Engineer: This nanobody covers a patch of strands and neighboring loops on an L-amino acid ligase C-terminal domain-containing protein from Chloroflexota.

The target sequence is: MILRHAIGEEVQSVERDTYAAGVMMIPIPSAGMLKAVKGVEEAEAVPLITGVEITAQLHHLLVPLPEGASYLGFIFARGDTPEAVEEAIRQAHSRLHFEIRREIPVLSMR

The starting nanobody is: EVQLVESGGGVVQPGGSLRLSCVASRITERIEVVAWYRQTPGNQRDWLATILPGDEITYADSVKGRFTVSRDNAKNTVYLQMNSLRPEDTALYYCRDMFHSYWGQGTLVTVSS

Backbone model:
């Protein structure tokens, strides 16, 4: 079963014999420079969350899909049902705040 | 209690290669989503790579092109192939099962001339 779309968009889940599990690949919402990430501890504290990985680097330029090929990070959850897992992931994602500053690109670095 | 076990660490010269393994302590535990981390003394663990369901793999920029993650489902094992090793790669390497929050004990990699 593949669960889709809260904000953050790509959620994949797998039902197991004794549990449901899911992951959100956190999409980049806008182009710009990543200045800060807040709310990670709050997101990790949401019931059923098993991990929050921030994979984007501070002070690096973010390029949204489809032009880019990366995500801000991942949110992982495990629980009794796909619905509970999806709800937990959506709650955790809502606790994350990415400060992205729009930058005017320098067109040449020769 | 289930634990992950890393192995394959050791001492290697700069430019060398090592392959690390990550396996659950019980054969019946399926490790489906694994992340690799490393840690040097006095620092937080650094994320290196994650293998997701469907075998999509993401890498930190610092290791992209040098490190490769692979999976052998028959052995319930995830590998980290490390090539072109540098002294800066010296660290304790950990794997983590992201759906169960299991961590390994770590395996030490030392890159020195």
């Amino acid at each position: 079963m593949i669960l889709r779309h809260a904000i953050g968009e790509e959620v994949q889940s797998v039902e197991r014999d004794t549990y449901a599990a899911g992951v959100m690949m956190i999409p980049i919402p806008s182009a710009g420079m990543l200045k800060a990430v807040k709310g990670v501890e709050e997101a990790e504290a949401v019931p059923l969350i098993t991990g929050v990985e921030i994979t984007a680097q501070l002070h690096h330029l973010l390029v949204p899909l489809p032009e880019g090929a990366s995500y801000l990070g991942f949110i992982f959850a495990r629980g009794d049902t796909p619905e509970a897992v999806e709800e937990a992931i959506r709650q955790a994602h809502s606790r994350l705040h990415f400060e992205i500053r729009r930058e005017i690109p320098v067109l040449s670095m020769r | 209690e289930v634990q992950l076990v890393e192995s394959g660490g050791g001492v290697v010269q700069p430019g060398g290669s090592l392959r690390l393994s990550c396996v659950a302590s019980r054969i019946t535990e399926r490790i489906e989503v694994v992340a690799w981390y490393r840690q040097t003394p006095g620092n937080q663990r650094d994320w290196l790579a994650t293998i997701l369901p469907g075998d999509e793999i993401t890498y930190a920029d610092s290791v992209k092109g040098r490190f490769t993650v692979s999976r052998d489902n028959a052995k319930n094992t995830v590998y980290l192939q490390m090539n072109s090793l540098r002294p800066e790669d010296t660290a304790l390497y950990y794997c983590r099962d992201m759906f169960h929050s299991y961590w390994g004990q770590g395996t030490l990699v030392t890159v020195s001339s």

Numbering is sequential along each chain, with no antibody scheme. What sort of surface is it?

Analyst: The target's Phe74 and Phe76 offer nonpolar faces, with Glu53 and Arg78 as charged neighbors. All structures and binding effects here are computed estimates, untested by experiment.

Engineer: The binder's Val33, in CDR1, rests against target Phe76. Does Val33 to Ala make a better binder?

Analyst: Yes, by prediction, and it becomes the working design. Alanine still reaches Phe76, so a methyl group may fill this space with less crowding.

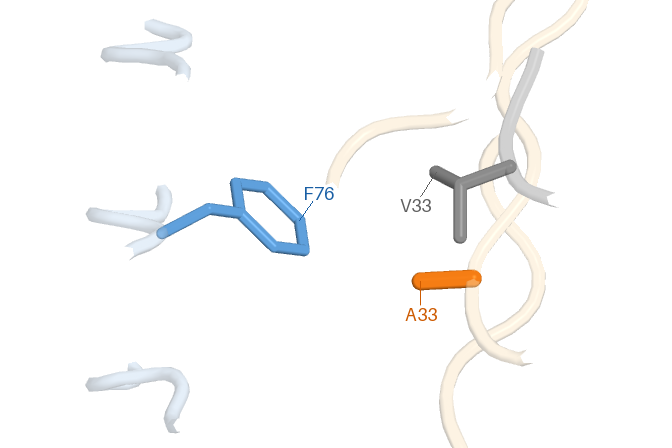
Val33 to Ala beside target Phe76, with the old side chain gray, the new one orange and target residues blue. The close-ups each come from a single predicted structure, whose polar contacts are dashed; some don't hold up in repeat predictions, and the text doesn't count them.

Engineer: CDR1 Thr28 grazes target Arg16, and CDR2 Leu52 lies against target Met25, Phe74 and Phe76. Is Thr28 to Arg with Leu52 to Phe predicted to bind more strongly?

Analyst: No, it appears comparable, so neither is kept. Arg28 finds no lasting partner, while Phe52 adds target Val23. Leucine may already cover this patch adequately.

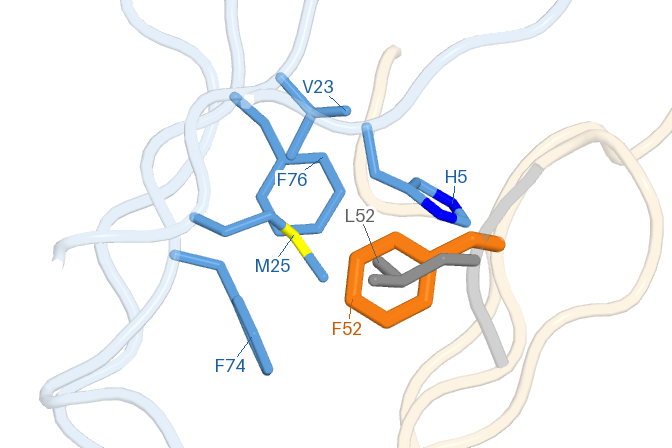
Leu52 to Phe near target Val23, Met25, Phe74 and Phe76.

Engineer: Ala33 meets target Phe76, CDR2 Gly54 has no regular contact, and CDR3 Phe99 covers target Ala21, Gly22, Val23 and Phe76 while its backbone hydrogen-bonds to Arg78. Do Ala33 to Ser, Gly54 to Leu and Phe99 to Trp strengthen or weaken the complex?

Analyst: They weaken it in the model. Ser33 only brushes Phe76, and Leu54 reaches target Gln12. Trp99 keeps the packing but bonds to Gly22's backbone instead of Arg78, which the binder's His100 also releases. Those losses may outweigh the gains.

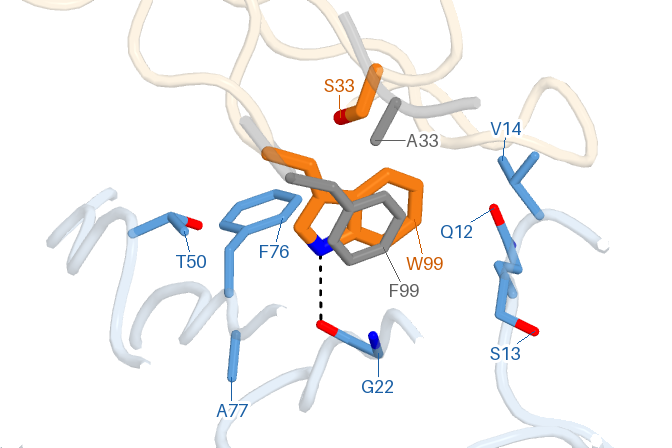
Phe99 to Trp and Ala33 to Ser near target Gly22 and Phe76.

Engineer: In CDR2, Glu56 skims target Met25 and Tyr71, and Thr58 touches Phe74. CDR3 Arg96 hydrogen-bonds to target Thr50's backbone. Would Glu56 to Thr, Thr58 to Asp and Arg96 to Glu change binding?

Analyst: Yes, it is predicted to be much weaker, with no reliable placement of the binder. Glutamate cannot donate arginine's hydrogen bond, and aspartate suits an aromatic face poorly, so either could contribute.

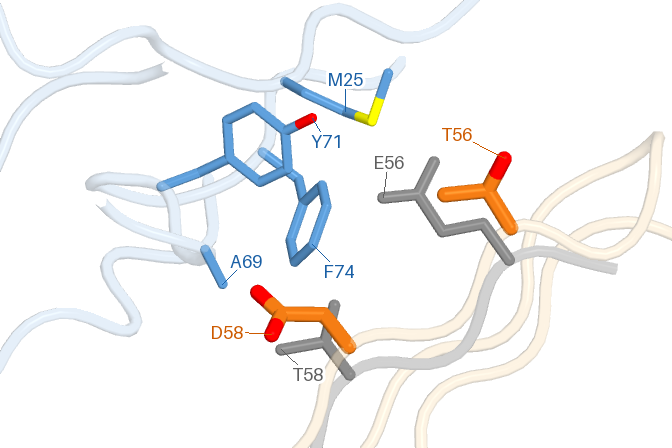
Thr58 to Asp and Glu56 to Thr near target Met25, Tyr71 and Phe74.

Engineer: CDR1 Glu32 has no steady partner, Phe99 covers the patch around target Ala21, and CDR3 His100 leans on target Arg78. How do Glu32 to Tyr, Phe99 to Gln and His100 to Glu look?

Analyst: Very poor; modeled binding deteriorates sharply. Tyr32 reaches target Val14, Ala21 and Gly22, Gln99 hydrogen-bonds to Tyr19, and Glu100 forms a salt bridge with Arg78. These additions probably cannot replace the phenyl ring's nonpolar packing.

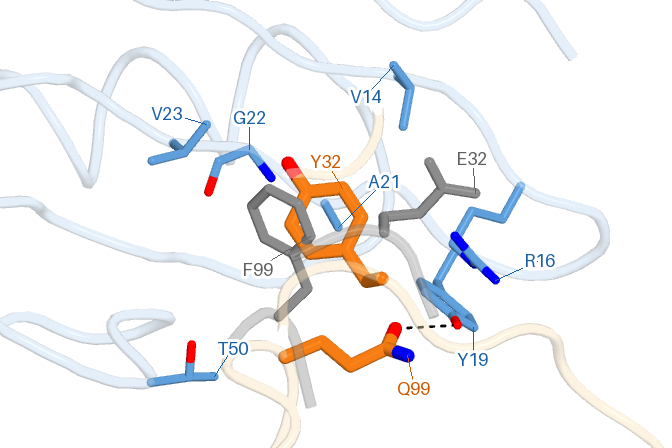
Phe99 to Gln and Glu32 to Tyr near target Val14, Tyr19, Ala21 and Gly22.

Engineer: Ala33 touches target Phe76, and Arg96 bonds to target Thr50. Does Ala33 to Val with Arg96 to Trp improve the binder?

Analyst: No, it is predicted to be far worse, and its position is uncertain. Valine was already the less favored residue, and a rigid indole probably cannot mimic arginine's flexible reach.

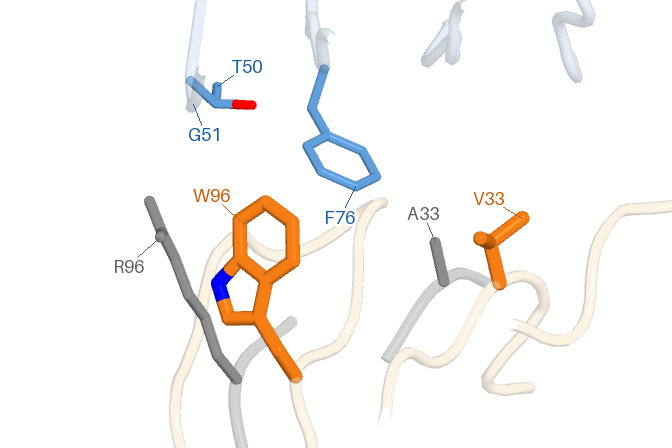
Arg96 to Trp and Ala33 to Val near target Thr50, Gly51 and Phe76.

Engineer: Glu32 makes no lasting contact. Is the Glu32 to Asp variant predicted to bind more strongly?

Analyst: No, it appears comparable and is not adopted. Asp32 gains a salt bridge with target Arg16, but the cost of shedding water may cancel the attraction.

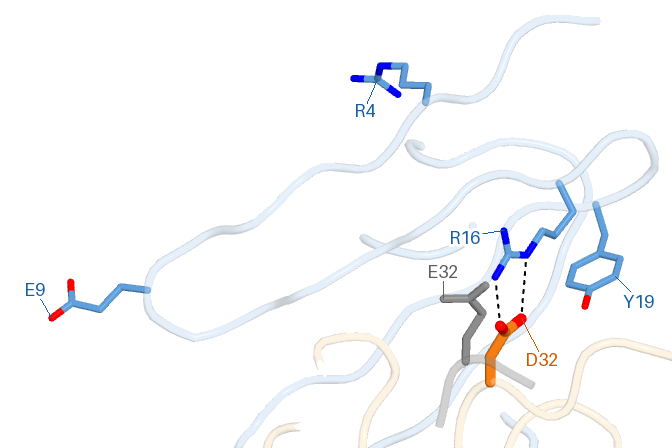
Glu32 to Asp near target Arg16 and Tyr19.

Engineer: CDR3 Met98 lies against target Glu53 and Phe76, with a backbone hydrogen bond to target Thr50. Does Met98 to Leu strengthen or weaken the complex?

Analyst: It weakens it greatly in the prediction. Leucine keeps those contacts, and the binder's Ser101 adds packing against target Thr50, so contacts do not explain the drop. Perhaps the space needs methionine's flexible, unbranched shape.

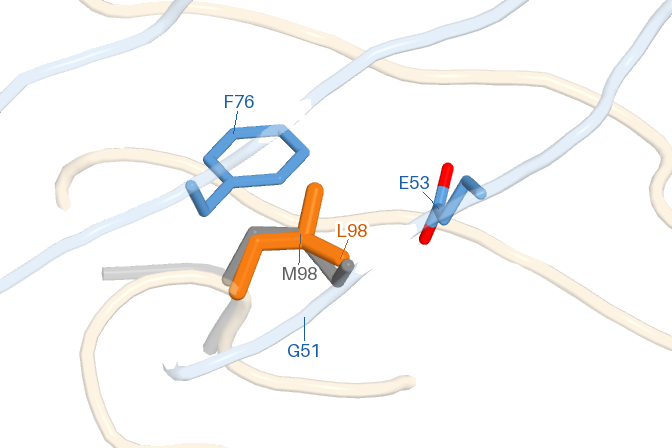
Met98 to Leu near target Gly51, Glu53 and Phe76.

Engineer: CDR2 Pro53 has no steady contact, while Phe99 sits on the patch around target Ala21. Would Pro53 to Met with Phe99 to Asp change binding?

Analyst: Yes, expect much weaker binding; no dependable arrangement emerges. Putting a carboxylate on that nonpolar patch is probably costly, though losing proline's rigidity could also matter.

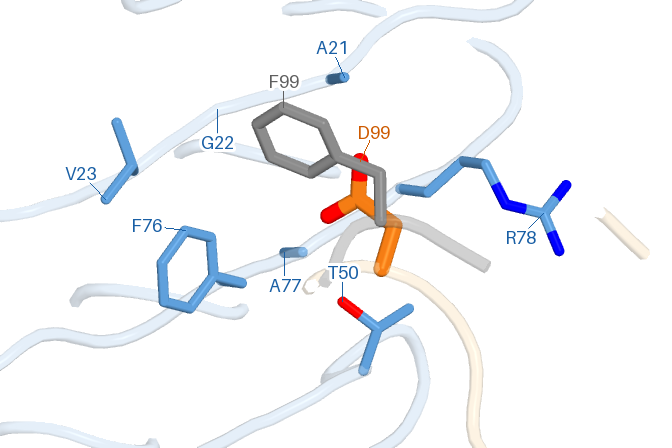
Phe99 to Asp, overlaid on the working design's pose, near target Ala21, Val23, Phe76 and Arg78.

Engineer: Thr28 grazes target Arg16, and Met98 meets target Glu53 and Phe76. How does Thr28 to Asp with Met98 to His look?

Analyst: Very poor; predicted binding falls steeply. Asp28 has no partner. His98 keeps methionine's contacts and hydrogen-bonds to Glu53, as does the binder's Trp47, but His100 leaves target Arg78. A rigid, polar ring may fit this space badly.

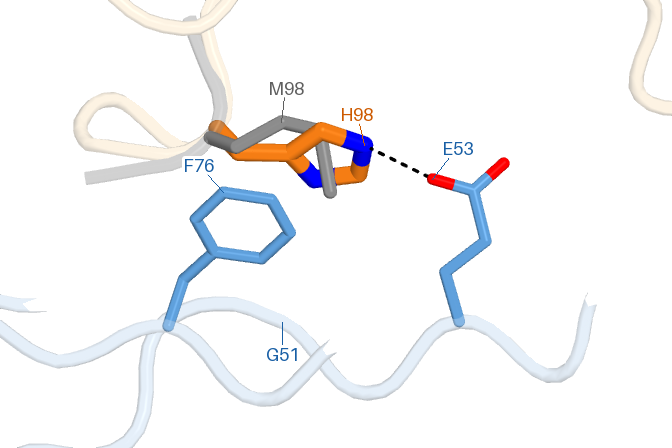
Met98 to His near target Glu53 and Phe76.

Engineer: CDR1 Glu29 makes no regular contact, and Thr58 touches target Phe74. Does Glu29 to Pro with Thr58 to Tyr make a better binder?

Analyst: Yes, by prediction, and both join the working design. Tyr58 spans target Tyr71 and Phe74, plausibly adding aromatic packing. Pro29 has no steady contact but might stiffen CDR1, so the credit cannot be divided.

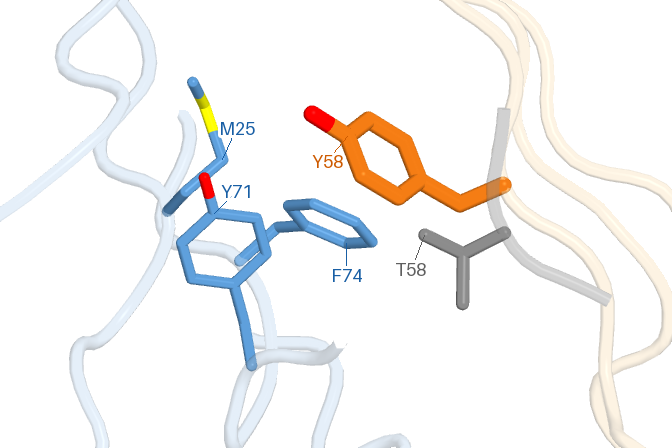
Thr58 to Tyr near target Met25, Tyr71 and Phe74.

Engineer: Tyr58 spans those two rings, and Met98 contacts target Phe76 and Thr50. Is Tyr58 to Ser with Met98 to Thr predicted to bind more strongly?

Analyst: No, it appears far weaker. Ser58 hardly reaches Phe74. Thr98 keeps its partners, but the binder's Ala33 loses Phe76 and its Trp47 loses target Glu53. Two shorter side chains may leave the interface underfilled.

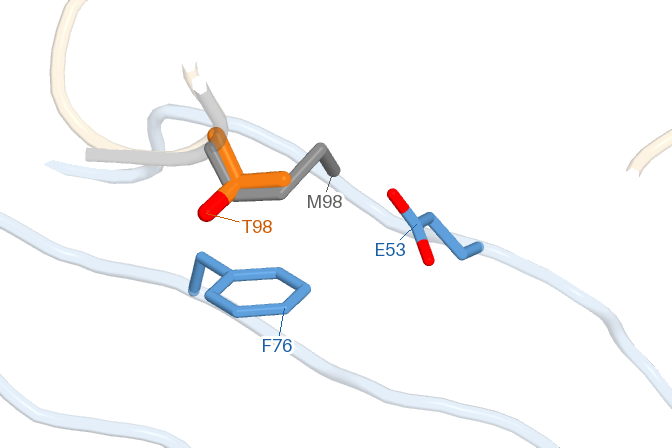
Met98 to Thr near target Glu53 and Phe76.

Engineer: Arg96 and its CDR3 neighbor Ser101 both hydrogen-bond to target Thr50's backbone. Do Arg96 to Ala and Ser101 to Phe strengthen or weaken the complex?

Analyst: They weaken the modeled complex greatly. Both bonds disappear, Phe101 settles against target Thr50 and Gly51, and the binder shifts, bringing Leu52 onto target Val23. That strand's backbone seems to need polar partners.

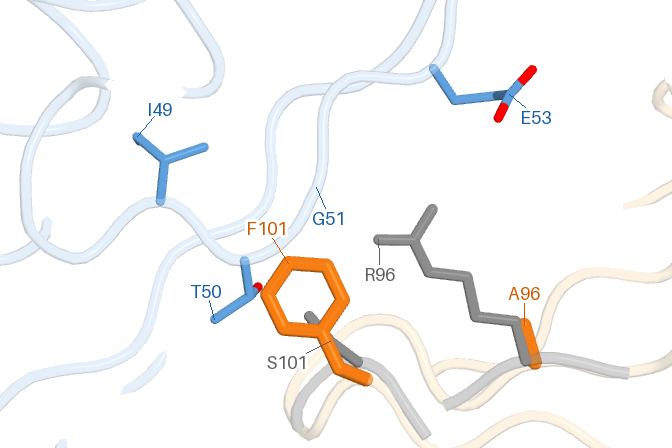
Ser101 to Phe and Arg96 to Ala near target Thr50 and Gly51.

Engineer: The binder's own Thr50, in CDR2, brushes target Phe74 and Phe76. CDR1 Val34 and CDR2 Asp55 have no steady contacts. Would Val34 to Asp, Thr50 to Phe and Asp55 to Gly change binding?

Analyst: Yes, it is predicted to be stronger, and all three enter the working design. Phe50 lies against target Glu53, Phe74 and Phe76, and Ser101 gains packing on target Thr50. The ring plausibly fills a gap, though Asp34 and Gly55 could help without touching the target.

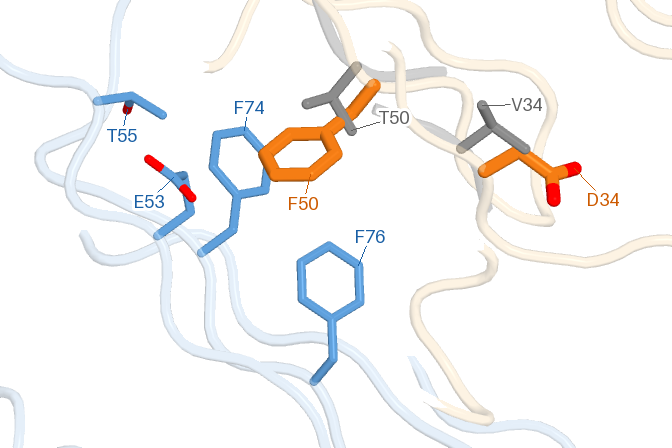
Binder Thr50 to Phe and Val34 to Asp near target Glu53, Phe74 and Phe76.

Engineer: Phe50 now meets those three target residues, while Glu56 has no regular partner. How does Phe50 to Thr with Glu56 to Arg look?

Analyst: Very poor; computed binding drops sharply. Threonine retains only Phe76, and Arg56 finds no partner. The binder's Trp47 gains Phe74, but Ala33 loses Phe76 and Ser101 loses its packing. That supports a role for the ring, although the charge reversal may contribute.

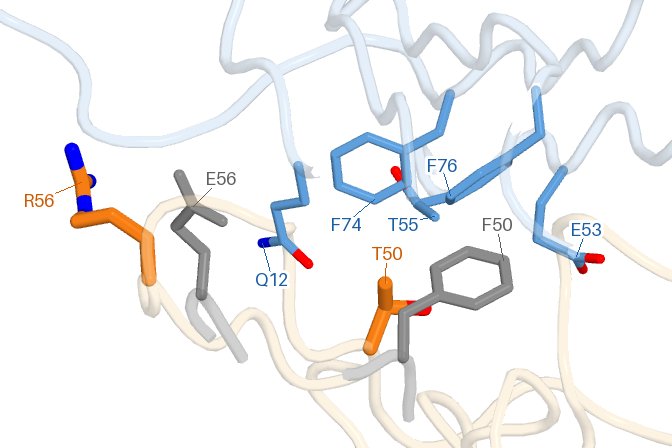
Phe50 to Thr and Glu56 to Arg near target Glu53, Phe74 and Phe76.

Engineer: Pro53 grazes target Met1, Arg96 bonds to target Thr50, and Phe99 covers target Ala21, Gly22 and Phe76. Do Pro53 to Ile, Arg96 to Tyr and Phe99 to Val improve the binder?

Analyst: No, it is predicted to be far worse. Ile53 reaches target Val14, Ala21 and Gly22, and Tyr96 preserves the hydrogen bond. Val99 touches Tyr19, Ala21 and Arg78 but misses Phe76, and Ser101 packs less. The lost ring or arginine's lost charge may be responsible.

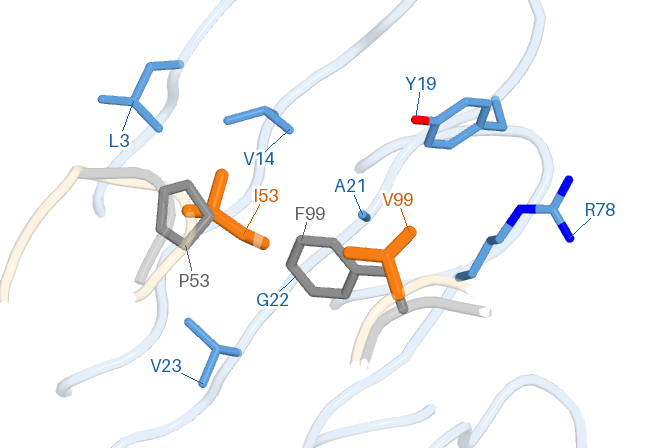
Phe99 to Val and Pro53 to Ile near target Val14, Tyr19, Ala21 and Arg78.

Engineer: CDR1 Ile31 skims target Arg16, and Tyr58 spans target Tyr71 and Phe74. Is Ile31 to Glu with Tyr58 to Thr predicted to bind more strongly?

Analyst: No, it appears comparable, so the working design stands. The binder shifts, Glu31 has no steady contact, and Thr58 touches only Phe74. The Tyr71 contact therefore seems dispensable here.

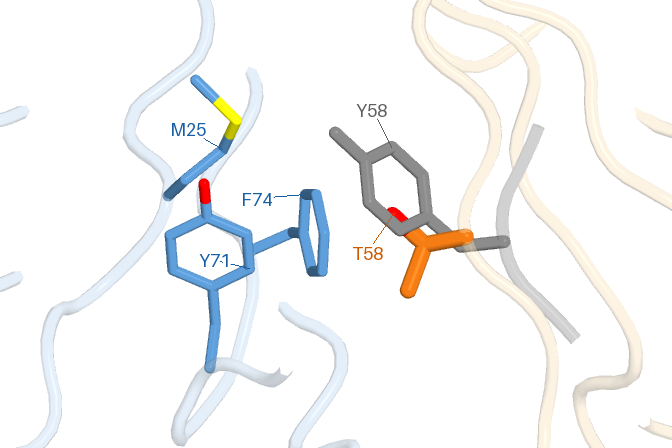
Tyr58 to Thr near target Tyr71 and Phe74.

Engineer: Glu32 and Glu56 lack steady partners, while His100 rests on target Tyr19 and Arg78. Do Glu32 to Gln, Glu56 to His and His100 to Trp strengthen or weaken the complex?

Analyst: Neither, by prediction, and none is kept. Gln32 and His56 stay unengaged, Trp100 keeps both partners, and Ser101 loses its packing on target Thr50. Either ring seems adequate at position 100.

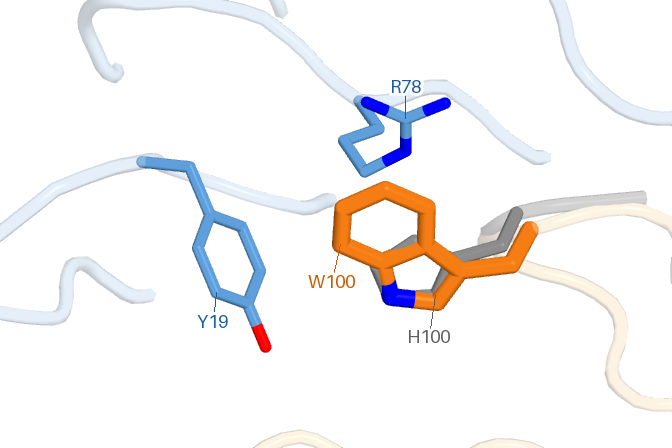
His100 to Trp beside target Tyr19 and Arg78.

Engineer: Glu32 remains unengaged, Met98 contacts target Thr50 and Phe76, and Phe99 covers target Ala21, Gly22 and Phe76. Would Glu32 to Tyr, Met98 to Trp and Phe99 to Leu change binding?

Analyst: Yes, the model makes it far weaker. Tyr32 finds no partner. Trp98 spreads over target Gly22, Val23 and Phe76 without the backbone bond, and Leu99 moves toward Tyr19. The binder shifts, gaining contacts through Trp47 and Pro53, but Ala33 leaves Phe76, and Trp47 and Phe50 leave target Glu53. Tryptophan's bulk may displace the loop.

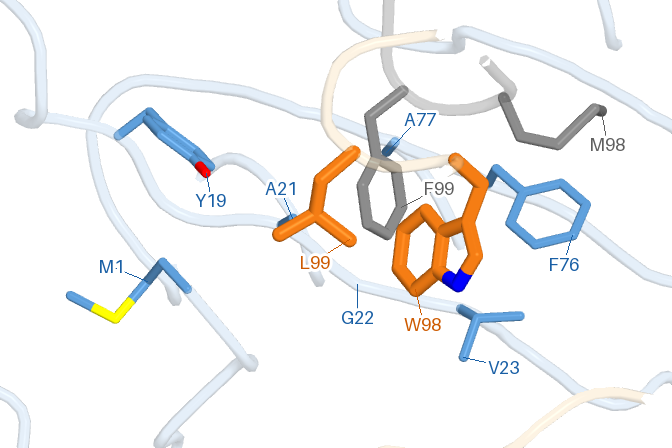
Phe99 to Leu and Met98 to Trp near target Tyr19, Gly22, Val23 and Phe76.

Engineer: Which design comes out best overall?

Analyst: The one carrying Glu29 to Pro, Val33 to Ala, Val34 to Asp, Thr50 to Phe, Asp55 to Gly and Thr58 to Tyr. It is predicted to bind far better than the start, with a confidently modeled interface.

Its sequence is: EVQLVESGGGVVQPGGSLRLSCVASRITPRIEADAWYRQTPGNQRDWLAFILPGGEIYYADSVKGRFTVSRDNAKNTVYLQMNSLRPEDTALYYCRDMFHSYWGQGTLVTVSS

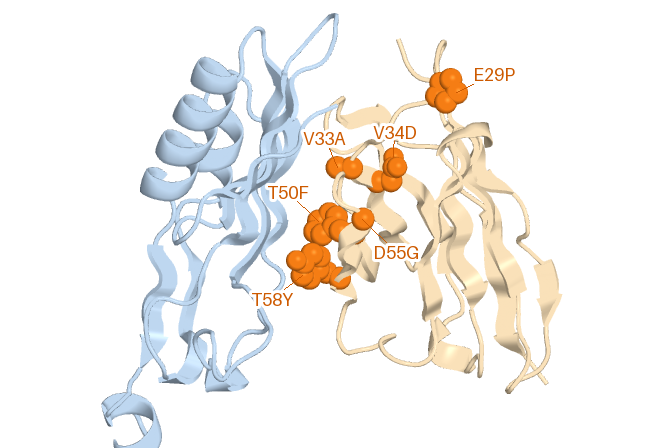
The whole final complex, with the target pale blue, the binder pale orange and side chains differing from the start as orange spheres.

Engineer: What does this target want from a binder?

Analyst: The predictions favor close nonpolar packing around target Phe74 and Phe76. On the binder, that means a small alanine at 33, phenylalanine at 50, leucine or phenylalanine at 52, methionine at 98 and phenylalanine at 99. Position 58 accepts tyrosine or threonine, and 100 accepts histidine or tryptophan.

They also favor hydrogen bonds to target Thr50 from Arg96, Ser101 and the backbone of Met98, while framework Tyr37 and Trp47 meet target Glu53.

Avoid replacing Met98, where even leucine is predicted to cost heavily. Changes to Arg96 or Phe99 also fare badly, though always alongside other mutations. Added salt bridges bring no predicted gain in these variants, so the models favor preserving the central fit over adding charge at its edges.